Target, a MoaD/ThiS family protein from Actinomycetes: MADPHSISVRYFAAAADVSGCRSEVVAISPDNTLAELVAVLVGRYGPEMERVLSVSAFLVGDELTRDVSRASGSAVDILPPFAGG

Starting antibody Fv: VH: QVQLVQSGAEVKKPGSSVKVSCKASGGTFSLDAASWVRQAPGQGLEWMGGILLVFDLVNYAQKFQGRVTITADESTSTAYMELSSLRSEDTAVYYCARLGLYLNLERNNYYFVMDIWGQGTTVTVSS VL: QSALTQPASVSASPGQSITISCTGTSSDVGSLDSASWYQQHPGKAPKLLIFDVSERASGVSHRFSGSKSGNTASLTISGLQAEDEADYYCASPIGDVVYVFGTGTKVTVL

The site spans strand residues including Phe12, Leu59, Leu64 and Leu79, and loop residues including Arg22, Arg66 and Pro80 to Phe82. Target residues have no prefix, while H: and L: mark the antibody's heavy and light chains, each numbered sequentially. Every structure and outcome comes from computed models and their comparison, not from measurement.

## Round 1

Q: H:Asn109 grazes Phe12. If I introduce H:N109S, does predicted binding go down?

A: No, it holds steady. Serine also just brushes Phe12, suggesting a peripheral position. The swap is not kept.

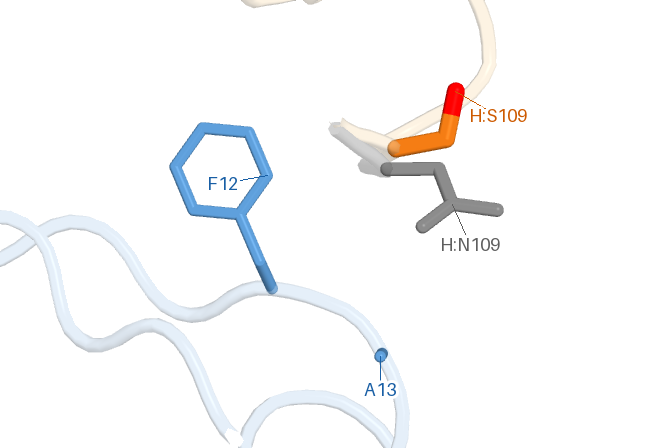
H:N109S near Phe12 and Ala13, with the old side chain gray, the new one orange and target residues blue. Dashes in these pictures mark polar contacts in a single prediction; the text counts only contacts that most of the models share.

## Round 2

Q: H:Tyr110 rests on Leu79 and Pro80, hydrogen-bonding to the latter's backbone, and H:Phe112 meets Leu64. Does H:Y110F/H:F112L leave affinity intact?

A: No, predicted affinity drops. H:Phe110 contacts Leu79 and Phe82 but lacks the bonding hydroxyl, and H:Leu112 loses Leu64. Either loss could matter, and new contacts between L:Asp96 and Ala83 apparently fail to compensate.

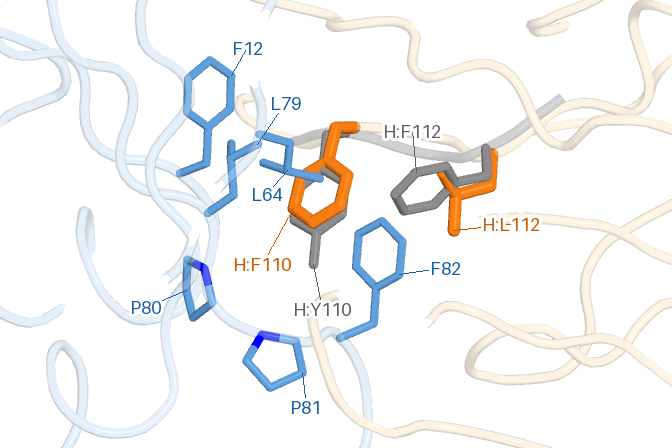
H:Y110F/H:F112L with Leu64, Leu79, Pro80 and Phe82.

## Round 3

Q: H:Phe55 nestles against Ser56, Ala57, Pro80 and Pro81. Claim: H:F55I binds better than the best design so far. Agree or disagree?

A: Disagree; it is predicted to bind far worse. No reliable binding arrangement emerges. Branched isoleucine probably cannot replace the ring's broad, flat surface.

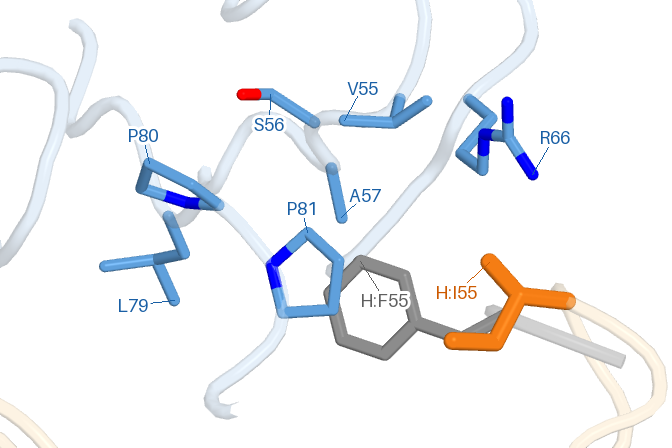
H:F55I laid onto the earlier pose, beside Ser56, Ala57, Pro80 and Pro81.

## Round 4

Q: H:Leu103, in CDR-H3, lies against Phe12 and Leu79. Could H:L103I cost the binder some grip?

A: Yes, the modelled grip loosens greatly, and the antibody's placement becomes uncertain. The two residues are isomers, so branching nearer the backbone likely spoils the fit.

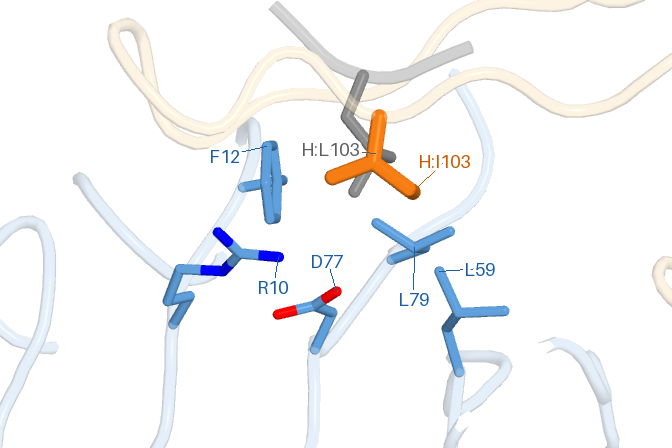
H:L103I superimposed on the earlier pose, near Phe12 and Leu79.

## Round 5

Q: H:F55G removes the CDR-H2 ring from Ser56, Ala57, Pro80 and Pro81. Would one anticipate weaker binding than in the best design so far?

A: Yes, much weaker binding is expected. The complex cannot be modelled with confidence, plausibly because glycine leaves the ring's space empty and makes the loop more flexible.

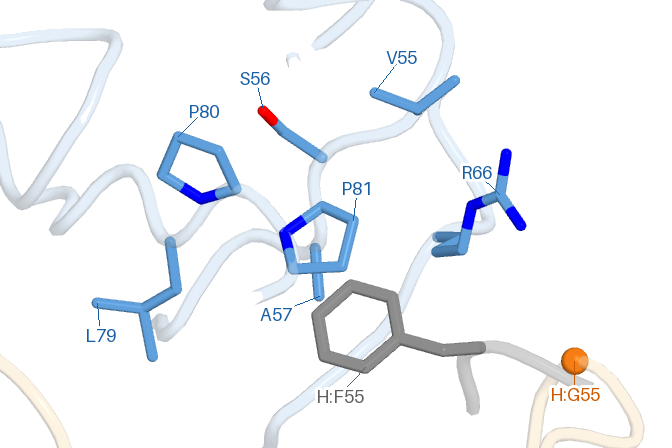
H:F55G overlaid on the earlier pose, with Ser56, Ala57 and Pro81.

## Round 6

Q: H:F55L offers those same four target residues a leucine. How does it stack up against the best design so far?

A: Far behind in predicted binding, with no dependable placement. Hydrophobicity alone seems insufficient here.

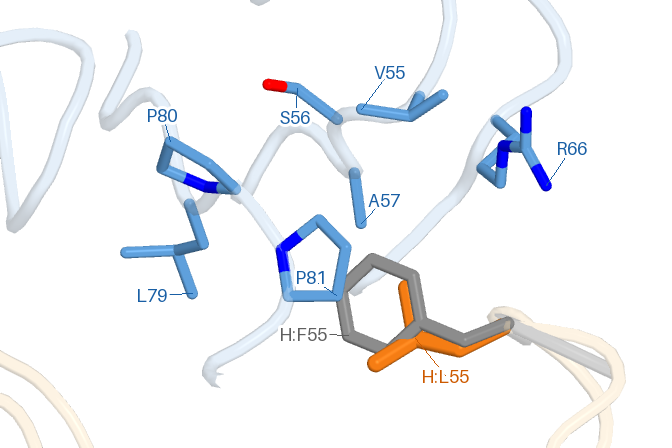
H:F55L set on the earlier pose, with Ala57, Pro80 and Pro81.

## Round 7

Q: H:Phe55 sits by Ala57 and Pro81, while H:Asn109 skims Phe12. If I introduce H:F55G/H:N109D, does binding go down?

A: Yes, predicted binding drops steeply. The antibody docks differently, with H:Gly55 brushing Leu59 and H:Asp109 brushing Arg66. Round 5 suggests that losing the ring is enough to explain the drop.

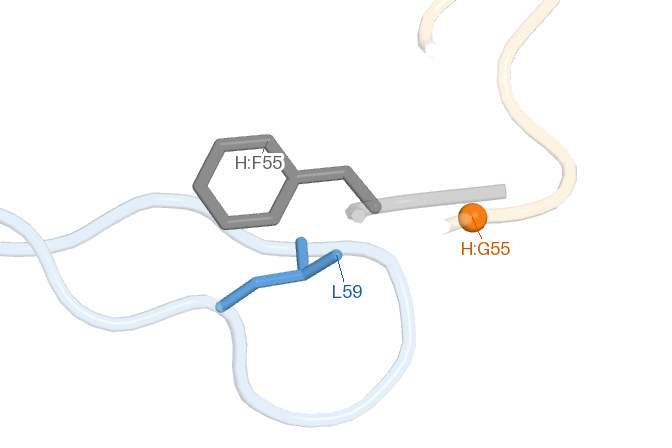
H:F55G near Leu59, with the old binder laid onto the new pose.

## Round 8

Q: H:Phe112 leans on Leu64, whereas L:Ile94 has no consistent target contact. Does H:F112V/L:I94W leave affinity intact?

A: No, computed affinity falls. Neither new residue holds onto the target. As in round 2, losing Leu64 is a plausible cause, but neither round isolates it.

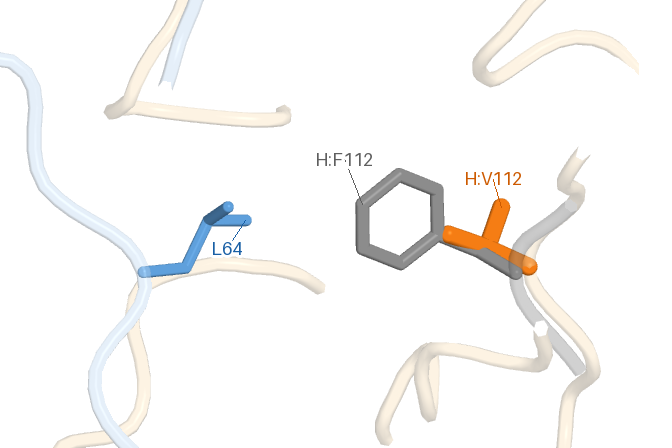
H:F112V beside Leu64.

## Round 9

Q: H:Leu101 contacts Leu59 and Leu79. Claim: H:L101W improves on the best design so far. Agree or disagree?

A: Disagree; modelled binding is far worse, and no trustworthy pose appears. Tryptophan is probably too bulky for the space by these leucines.

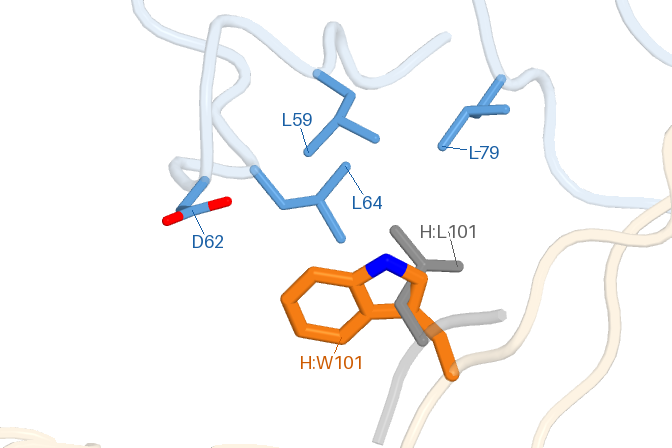
H:L101W laid onto the earlier pose, among Leu59, Leu64 and Leu79.

## Round 10

Q: L:Ile94, in CDR-L3, makes no lasting contact with the target. Could L:I94R cost some grip?

A: No, the predicted grip tightens. Arginine makes no lasting contact either, so the contacts do not explain the gain. L:I94R is carried forward.

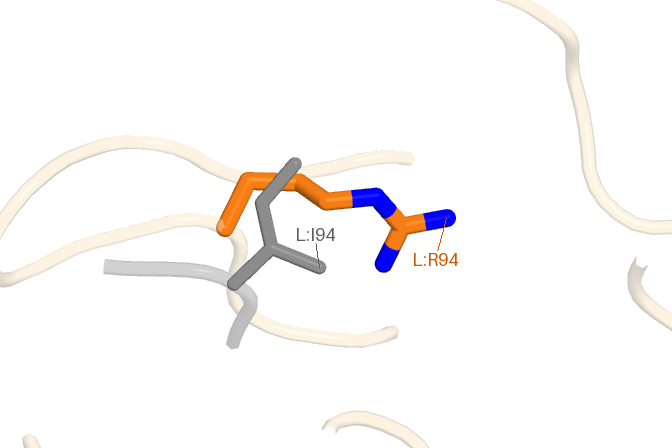
L:I94R, with no target residue close enough to draw.

## Round 11

Q: H:Asn109 grazes Phe12 and Ala13, while L:Asp96 touches Phe82 and hydrogen-bonds to its backbone. How does H:N109Y/L:D96L compare with the best design so far?

A: Roughly level in predicted binding, and it is not kept. H:Tyr109 skims Phe12, L:Leu96 rests on Pro81, and H:Leu101 loses a contact with Leu64. Nonpolar packing may offset the missing hydrogen bond.

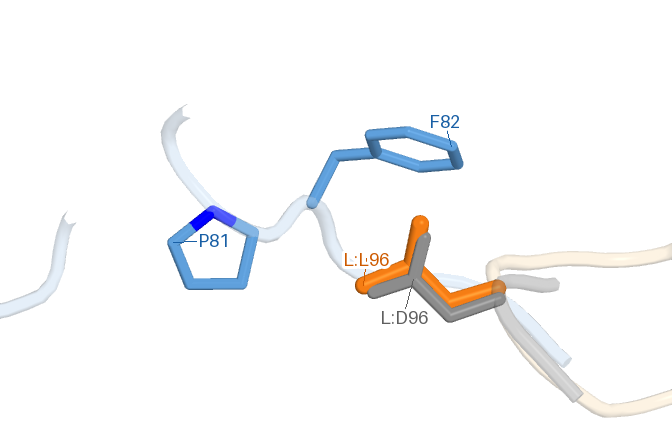
L:D96L beside Pro81 and Phe82.

## Round 12

Q: H:Leu101 touches Leu59, Leu64 and Leu79, and H:Leu103 touches Phe12 and Leu79. If I introduce H:L101T/H:L103Y, does binding go down?

A: Yes, computed binding drops sharply. H:Thr101 retains only Leu59, while H:Tyr103 meets Phe12, Leu59 and Asp77, hydrogen-bonding to the last. H:Val54 gains Ala57. Both swapped positions lose Leu79, which probably outweighs these additions, though neither swap can be singled out.

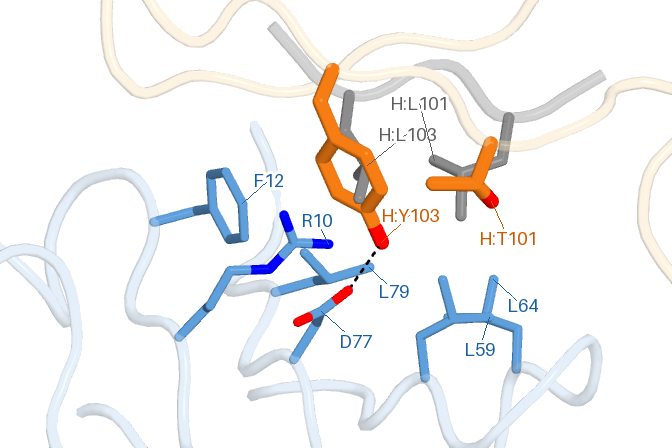
H:L101T/H:L103Y with Phe12, Leu59, Asp77 and Leu79.

## Round 13

Q: L:Gly95 brushes Phe82, and L:Asp96 bonds to that residue's backbone. Does L:G95W/L:D96F leave affinity intact?

A: Yes, predicted affinity is about the same. L:Trp95 finds no stable contact, and L:Phe96 lies against Pro81 and Phe82, perhaps again trading a hydrogen bond for packing. Neither swap is kept.

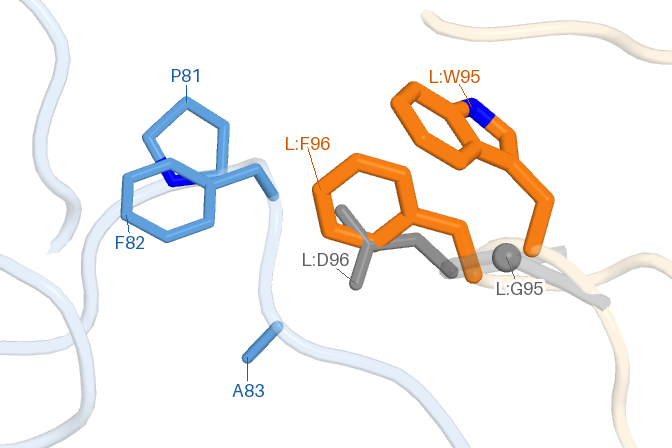
L:G95W/L:D96F near Pro81, Phe82 and Ala83.

## Round 14

Q: H:Asn108 touches Arg22 and shares a backbone hydrogen bond with Ala13, while L:Asp96 bonds to Phe82. Claim: H:N108G/L:D96L beats the best design so far. Agree or disagree?

A: Agree, it is predicted to bind better, and both swaps are carried forward. H:Gly108 keeps the Ala13 bond, which needs no side chain, and L:Leu96 covers Pro81 and Phe82, although H:Leu101 loses Leu64. Glycine's backbone freedom or leucine's packing may help, but neither is tested alone.

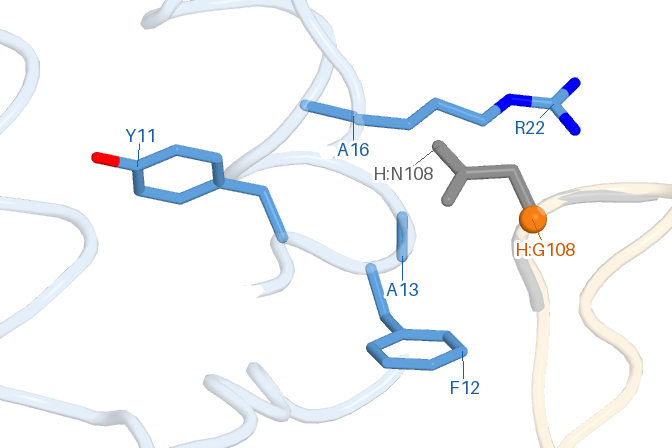
H:N108G with Phe12, Ala13 and Arg22.

## Round 15

Q: H:Asp32, in CDR-H1, has no regular partner on the target. Could H:D32S loosen the grip?

A: No, the modelled grip tightens, and the swap is kept. Serine has no regular partner either, so contacts leave this gain unexplained.

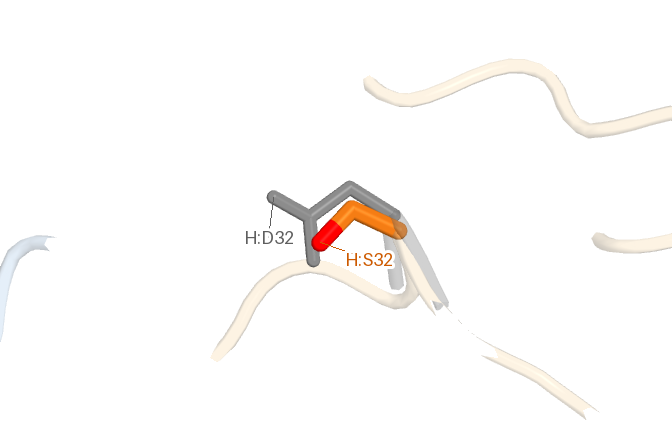
H:D32S, with no target residue near enough to show.

## Round 16

Q: H:Phe55 now meets Ser56, Ala57, Arg66 and Pro81, while H:Tyr110 covers Leu79, Pro80 and Phe82, bonding to Pro80. Would one anticipate weaker binding from H:F55M/H:Y110P?

A: Yes, far weaker binding is predicted, with no convincing pose. Losing two aromatic rings probably strips away packing, and proline may also distort CDR-H3.

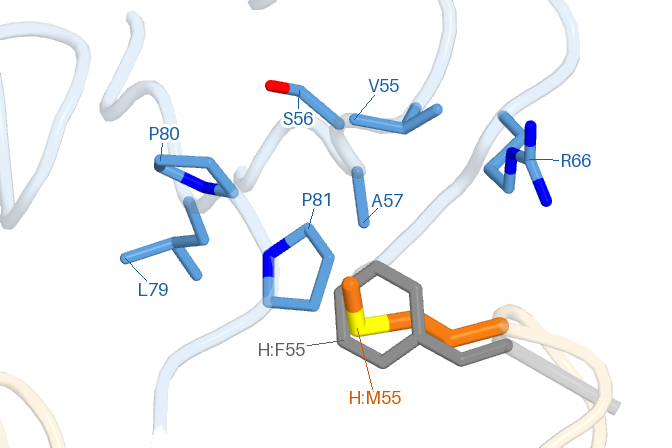
H:F55M overlaid on the earlier pose, near Ser56, Ala57, Arg66 and Pro81.

## Round 17

Q: H:Phe55 has those same partners, and L:Leu96 rests on Pro81 and Phe82. How does H:F55I/L:L96I stack up against the best design so far?

A: Far behind in computed binding. L:Ile96 keeps both contacts, but H:Ile55 only grazes Val55, Ala57, Arg66 and Pro81. Together with round 3, this points to the missing ring.

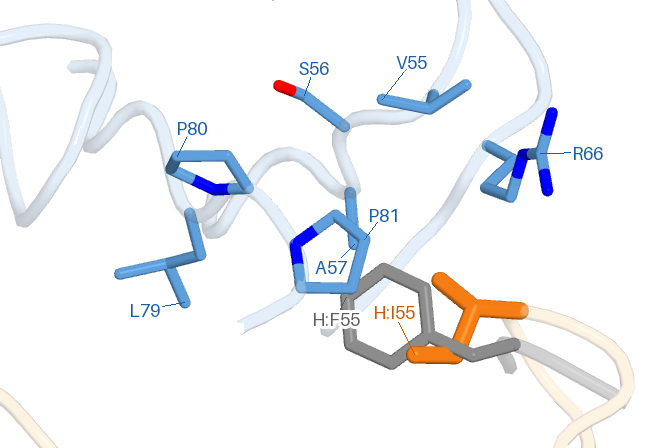
H:F55I among Val55, Ala57, Arg66 and Pro81.

## Round 18

Q: H:Val54 contacts Leu64, Thr65 and Arg66. H:Leu105 lies against Arg10 and Phe12, its backbone bonding to Arg22. If I introduce H:V54T/H:L105R, does binding go down?

A: Yes, predicted binding drops greatly. H:Thr54 loses Thr65, and H:Arg105 retains the old contacts but puts positive charge beside Arg10. Repulsion, poorer packing or both may be responsible.

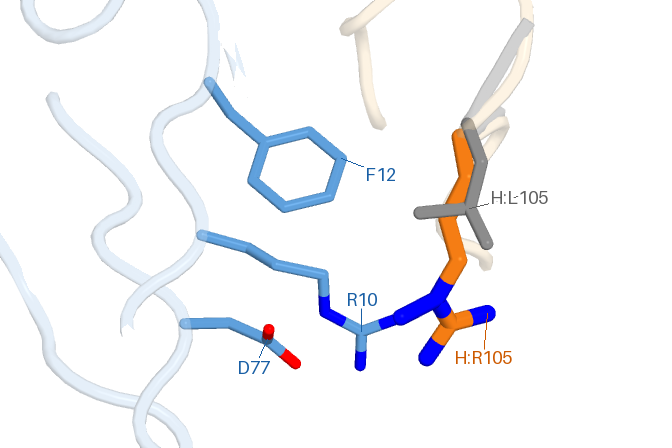
H:L105R with Arg10, Phe12 and Asp77.

## The resulting design

The best design overall carries H:D32S/H:N108G/L:I94R/L:D96L. Its interface is confidently modelled, and it is predicted to bind far better than the start.

Its sequence: VH: QVQLVQSGAEVKKPGSSVKVSCKASGGTFSLSAASWVRQAPGQGLEWMGGILLVFDLVNYAQKFQGRVTITADESTSTAYMELSSLRSEDTAVYYCARLGLYLNLERGNYYFVMDIWGQGTTVTVSS VL: QSALTQPASVSASPGQSITISCTGTSSDVGSLDSASWYQQHPGKAPKLLIFDVSERASGVSHRFSGSKSGNTASLTISGLQAEDEADYYCASPRGLVVYVFGTGTKVTVL

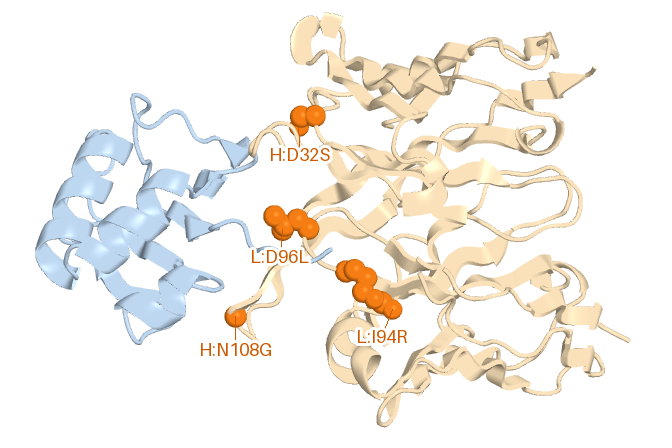
The final complex, with the target pale blue, the binder pale orange and side chains that differ from the start as orange spheres.

The predictions favor a closely fitted, largely nonpolar interface. The clearest preference is for H:Phe55 against Ser56, Ala57, Arg66 and Pro81. H:Leu101 and H:Leu103 suit the strand surface around Leu79, where shape seems to matter as well as hydrophobicity. Paired swaps give less direct support to H:Tyr110 with its bond to Pro80, aromatic H:Phe112 on Leu64, and nonpolar H:Val54 and H:Leu105.

The CDR-H3 backbone supplies hydrogen bonds to Ala13 and Arg22, with H:Gly108 sufficient for the former. The positions of H:Asn109 and L:Leu96 appear more tolerant, and H:Ser32 and L:Arg94 are favored without steady target contact. The predictions argue against replacing the ring of H:Phe55, putting tryptophan in place of H:Leu101, shifting the branch of H:Leu103 and, more tentatively, bringing positive charge near Arg10.